Mutating a minibinder against a DUF1871 protein

The target is a DUF1871 domain-containing protein from Bacillota.

Target sequence: MLHILVKKIIDEWDPLDLFPYAPEDEYEEEIKKIEEYIRNASLDKDTLAKEIYTMFRRRFGSDIFTESLESCITIANKILDTSHDN

Starting binder: MELEEELEELKKKARRILRALVARLPPDYDIDELIEKGEEKIEYFIDHLSEYLREKYEDGDEEAIEEIMEYVIQFMYEYFEELVEEAEEEKEQ

Computed backbone of the complex, before any changes:
């Protein structure tokens, strides 16, 4: 449930600009990390956004992860708004 | 777009793919060596194709340019995957 939602959002975002050449499961590690943050914390959207930003920036560096914190806020909002349902 | 700009975009895409694949390796791997090998391959491939691509660009053969660039990216992806797999196999031994 949560995995499918997060995967859809992250794959559509494609923050490293790897599709269509990368395998379908390219972002699985990041998706799992995001799910863990959501399950383990009463994260607000700003905290989740910073976690997404830090995770991608630290792992891939600024050369290939060029998305802004603002972009990460947008992604975090999508994830949290949809994952909470009504 | 000028050919030089397209070649730089091709290099940029290849570098993104290389670094994304290498970044997934555990921290005890020597990723500097893998990045160096991959970047040498990128330069080699682009250098050897640049004259052919320039000829097609001057002829206005957009279909040929597009096909070649797609092939180059796919070939680079496969090469980088093999590079990472070989590093993983060596570590397991």
């Amino acid at each position: 449930m949560l995995h499918i939602l997060v995967k859809k959002i992250i794959d559509e975002w494609d923050p490293l600009d790897l599709f269509p050449y990368a395998p379908e499961d390219e972002y699985e590690e990041e998706i799992k990390k995001i799910e863990e943050y959501i399950r383990n914390a009463s994260l607000d959207k700003d905290t989740l956004a910073k976690e997404i930003y830090t995770m991608f920036r630290r792992r891939f560096g600024s050369d290939i992860f060029t998305e802004s914190l603002e972009s990460c806020i947008t992604i975090a909002n999508k994830i949290l708004d949809t994952s909470h349902d009504n | 777009m000028e050919l030089e700009e397209e070649l730089e975009e091709l290099k940029k895409k290849a570098r993104r793919i290389l670094r994304a694949l290498v970044a997934r390796l555990p921290p005890d791997y020597d990723i500097d060596e893998l990045i160096e090998k991959g970047e040498e391959k990128i330069e080699y491939f682009i250098d050897h194709l640049s004259e052919y691509l320039r000829e097609k660009y001057e002829d206005g053969d957009e279909e040929a340019i597009e096909e070649i660039m797609e092939y180059v990216i796919q070939f680079m992806y496969e090469y980088f995957e093999e590079l990472v797999e070989e590093a993983e196999e060596e570590k397991e031994q």

All structures and effects described here are computational predictions, assessed at the binding interface rather than measured.

We begin with the starting binder as the baseline against which a mutation is judged. Adding R19->S to its first helix should leave binding about the same. Neither version settles into a reliable position on the target, so there are no contacts to compare. We keep R19.

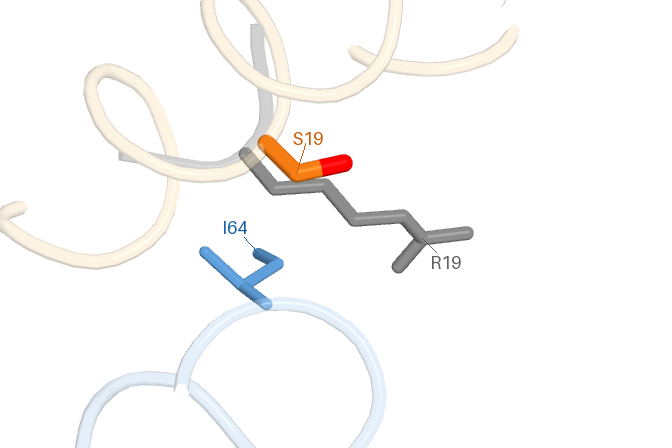
Binder mutation R19->S with target I64, showing the old side chain in gray, the new one in orange and the target in blue. These views use one predicted model apiece and draw its polar contacts as dashes; only those that persist from model to model count as bonds in the text.

For this binder, K13->R, also in the first helix, is predicted to hinder binding. The positive charge is retained on a larger group, but with both placements uncertain we cannot trace the loss to a contact. K13 stays.

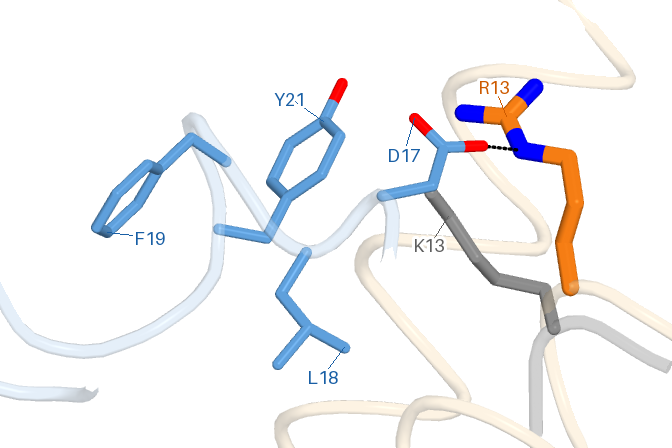
Binder mutation K13->R with target D17, L18, F19 and Y21.

The predicted binding verdict on Y77->I, in the third helix, is an improvement. The binder now has a credible placement, with I77 resting against Y21 in a target loop. A smaller, nonpolar side chain may leave that ring more room to settle. This design becomes the baseline.

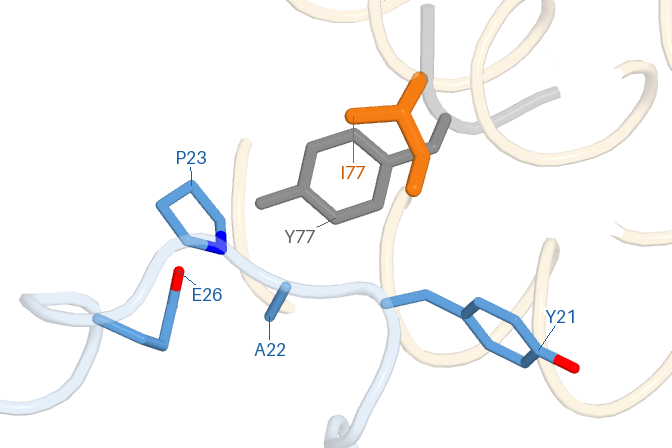
Binder mutation Y77->I with target Y21, A22, P23 and E26.

Swapped into the baseline, R16->K in the first helix is expected to impair binding. Arginine hydrogen-bonds to the backbone of target L16 and I64 and lies against D17 and I64. Lysine keeps the bond to L16 and touches L18 and I64, but the bond to I64 disappears, as does one from binder Q74 to the backbone of target Y21. Arginine's broad tip probably bridges backbone sites that lysine cannot span. We keep R16.

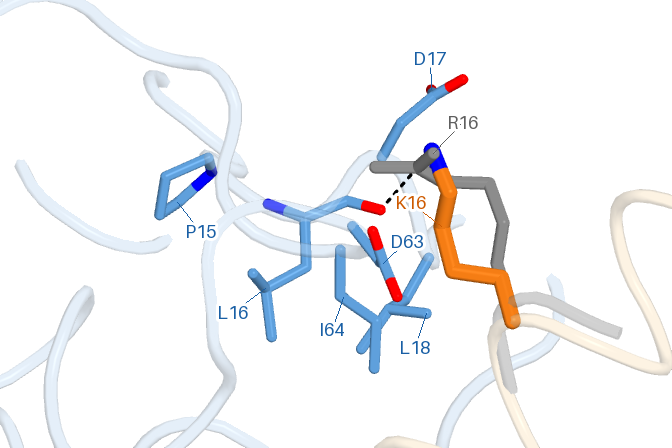
Binder mutation R16->K with target L16, D17, L18 and I64.

Adding A23->D to the first helix should make binding much weaker. Alanine sits against the ring of target F60, whereas with aspartate the binder has no dependable placement. Pressing a charged group against a nonpolar ring is likely to be costly. A23 stays.

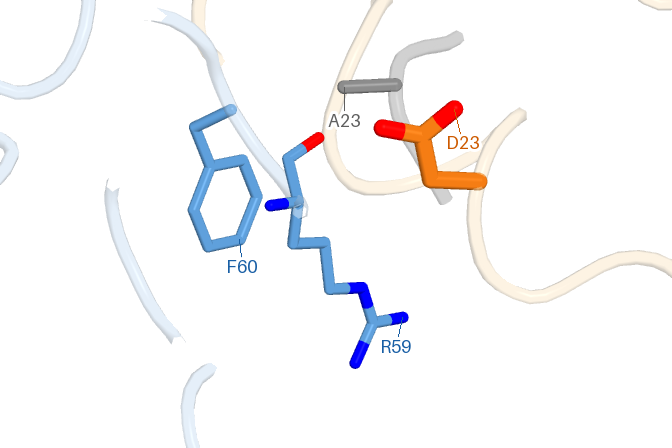
Binder mutation A23->D with target R59 and F60.

The next step combines A14->G and R16->K in the first helix with L49->A in the second. Together they are predicted to hinder binding severely, and the placement becomes uncertain. Neither A14 nor L49 has a consistent target contact in the baseline, though glycine can destabilize a helix and trimming leucine can loosen a core. R16->K is unfavorable alone, but we cannot apportion the larger loss. None is kept.

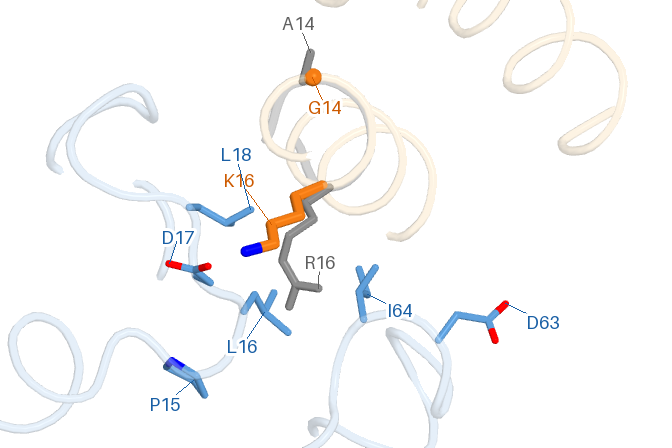
Binder mutations R16->K and A14->G, laid onto the earlier pose, with target L16, D17, L18 and I64.

For R24->Q, in the first helix, the computed verdict is much worse binding. Arginine forms salt bridges with target E26, E29 and E30, hydrogen-bonds to the E26 backbone, and lies along R59 and F60. With neutral glutamine, no reliable placement remains. We infer that a long, positive side chain suits this acidic patch, despite the like charge of target R59 nearby. R24 stays.

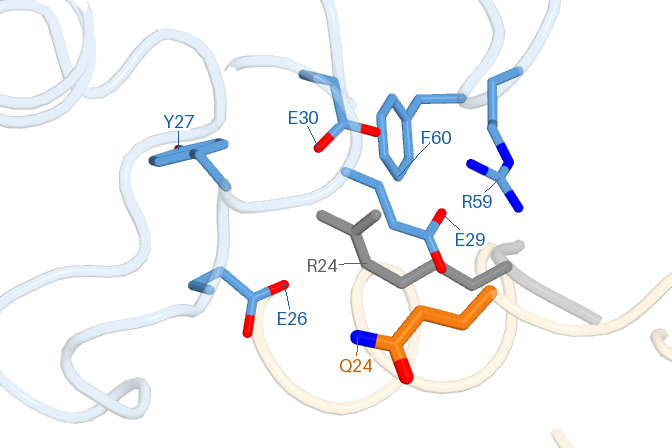
Binder mutation R24->Q, laid onto the earlier pose, with target E26, E29, E30, R59 and F60.

Swapped into the baseline, A23->S is expected to impair binding greatly. Again a well-defined placement is lost, along with alanine's contact with target F60. Serine is uncharged and only a little larger, so aspartate's charge cannot be the whole explanation at this position. Both results suggest that the site needs something small and nonpolar. We keep alanine.

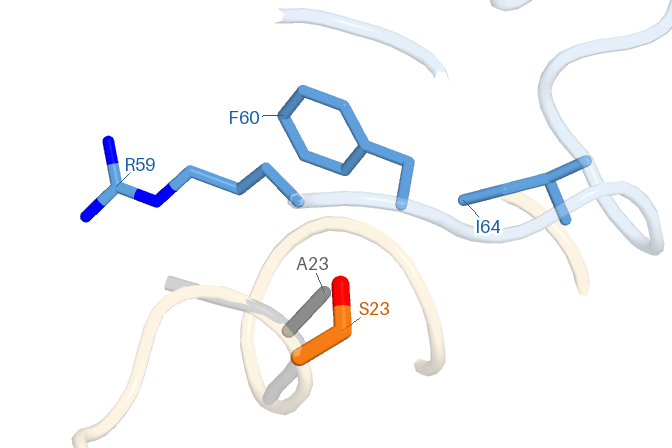
Binder mutation A23->S, laid onto the earlier pose, with target R59, F60 and I64.

Adding E81->F to the third helix should weaken binding sharply. Glutamate only grazes target P23, yet with phenylalanine the binder's position becomes uncertain. So faint a contact does not explain so large a loss. E81 stays.

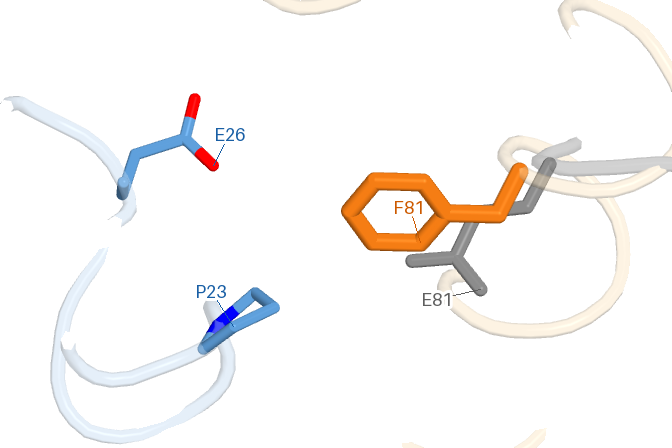
Binder mutation E81->F with target P23 and E26.

Now take H48->A in the second helix, E58->P in a loop and F80->L in the third helix. For this binder, the combination is predicted to help binding greatly. None of the old residues touches the target consistently, and of the new ones only A48 does, meeting Y21. Elsewhere, binder K41 gains a salt bridge with target E26, while binder R19 and R24 come to rest against target D63 and E26, respectively. Binder K13 and A20 lose contact with target L18, and R24 loses its salt bridge to E29.

The binder seems to reseat itself, perhaps because alanine makes room for target Y21, but no mutation can be credited separately. All three enter the baseline.

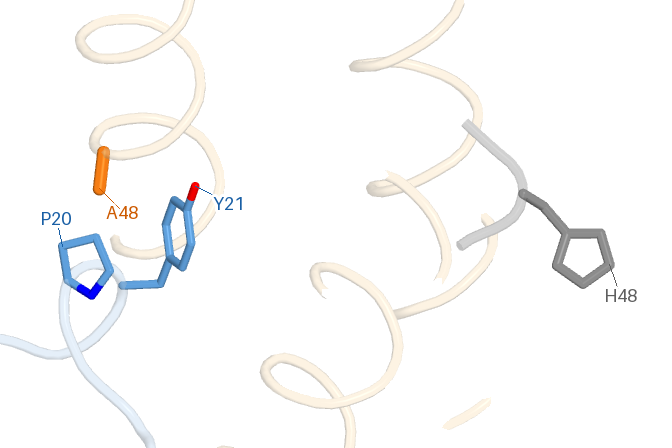
Binder mutation H48->A, with the old binder laid onto the new pose, beside target P20 and Y21.

The predicted verdict on R24->N is far worse binding. Asparagine touches target E29 and hydrogen-bonds to R59, but gives up arginine's salt bridges to E26 and E30, its bond to the E26 backbone and its contact with F60. Binder R19 also leaves target D63. As with glutamine, a shorter, neutral amide appears to lack the necessary charge and reach. We keep R24.

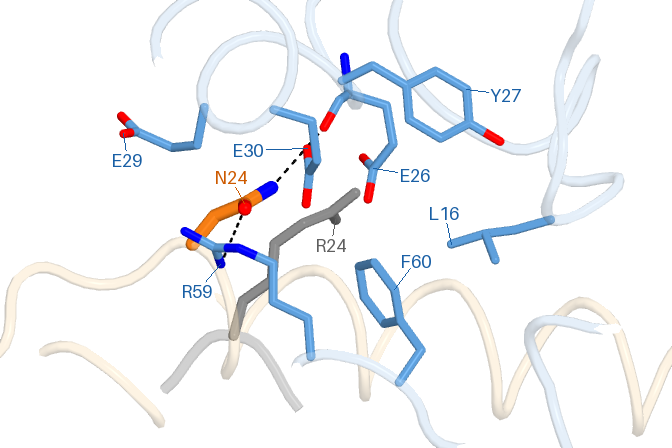
Binder mutation R24->N with target E26, E29, E30, R59 and F60.

Swapped into the baseline, Y52->V in the second helix is expected to boost binding. The binder's tyrosine only brushes target Y21, whereas valine packs against it. A compact, nonpolar side chain plausibly fits beside the ring better than another large ring does. V52 is carried forward.

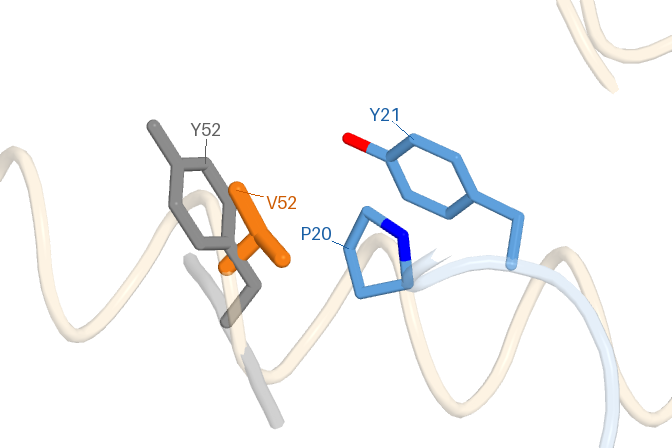
Binder mutation Y52->V with target P20 and Y21.

Adding R24->Y should make binding weaker. Tyrosine preserves the hydrogen bond to the backbone of target E26 and the packing against R59 and F60, and it hydrogen-bonds to E30. It cannot form arginine's salt bridges, however. Its reach may explain why it costs less than the amides do on earlier baselines, while all three losses point to the value of positive charge. R24 stays.

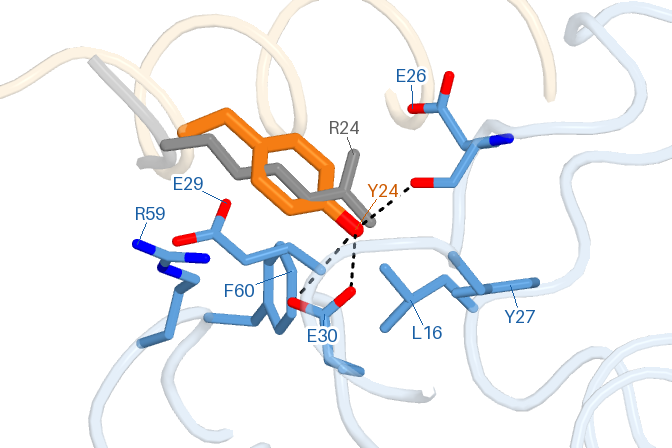
Binder mutation R24->Y with target E26, E30, R59 and F60.

For this binder, L10->A in the first helix is predicted to be roughly neutral for binding. Leucine's contact with target Y21 goes, while binder K13 gains packing against target D17. The two changes may offset each other, or the leucine contact may matter little. The baseline keeps L10.

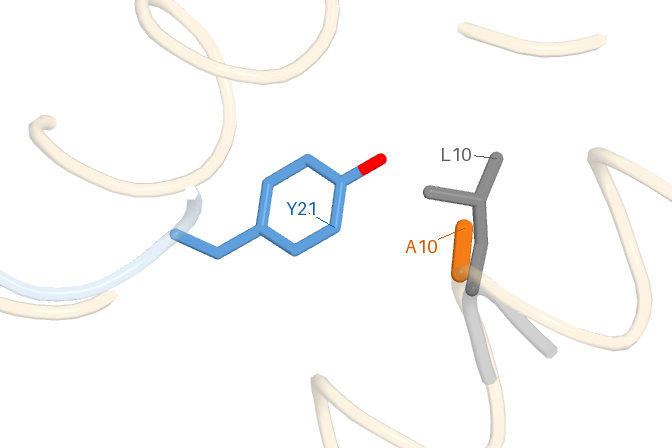
Binder mutation L10->A with target Y21.

With I17->L, also in the first helix, predicted binding holds steady. Isoleucine lies against target L18 and Y21, and leucine against L18 and A22. Exchanging one nonpolar contact for another seems to be an even trade. We keep I17.

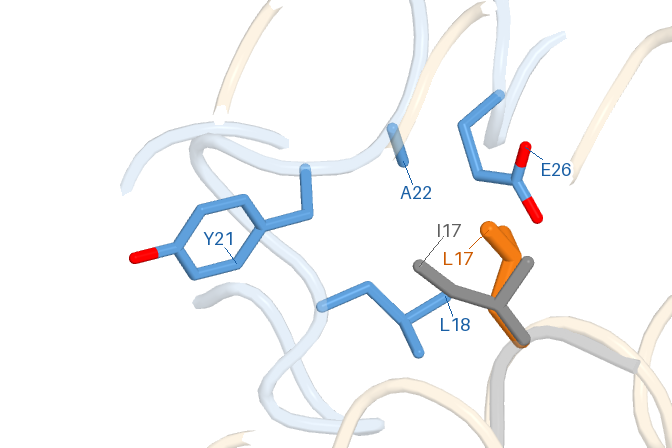
Binder mutation I17->L with target L18, Y21, A22 and E26.

Swapped into the baseline, I73->T in the third helix is not expected to alter binding appreciably. Neither side chain has a lasting contact with the target, which is consistent with the added polarity making little difference. I73 stays.

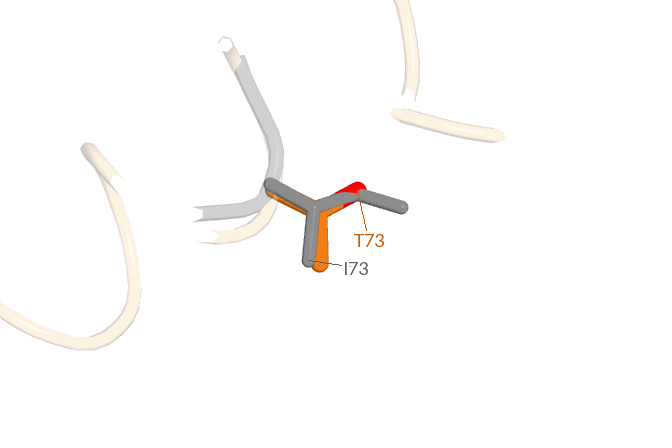
Binder mutation I73->T, with no target residue close enough to be drawn.

The best design therefore carries H48->A, Y52->V, E58->P, Y77->I and F80->L. It is predicted to bind far better than the starting binder, and its modelled interface is now well defined.

Final binder: MELEEELEELKKKARRILRALVARLPPDYDIDELIEKGEEKIEYFIDALSEVLREKYPDGDEEAIEEIMEYVIQFMIEYLEELVEEAEEEKEQ

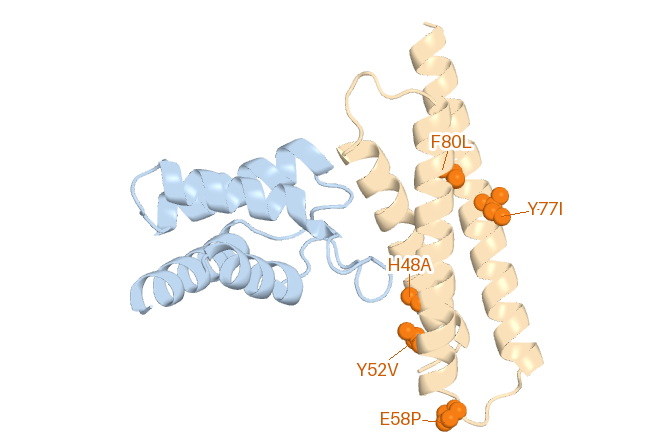
The final complex, with the target in pale blue, the binder in pale orange and the side chains that differ from the start as orange spheres.

What, then, does this target want? The predictions favor a largely nonpolar cradle for target Y21, formed by binder L10, K13, I17, Y44, F45, A48, L49 and V52, with Y44 also covering target A22 and P23. Compact side chains look preferable at 52 and perhaps 48, while 10 and 17 tolerate the nonpolar replacements tried. Isoleucine is favored over tyrosine at 77, although it no longer makes a consistent contact in the final complex. Against target F60 the binder places A20 and A23, and position 23 appears to need a small, nonpolar side chain.

Around these patches, the predictions favor positive side chains. Binder R24 pairs with target E26 and E30, and binder R16 holds the backbone of target L16 and I64. Binder K13, R19 and K41 add salt bridges to target D17, D63 and E26, respectively, though their separate contributions are less certain. The models argue against neutral replacements at 24, polar ones at 23, phenylalanine at 81, and assuming that lysine and arginine are interchangeable at 13 or 16.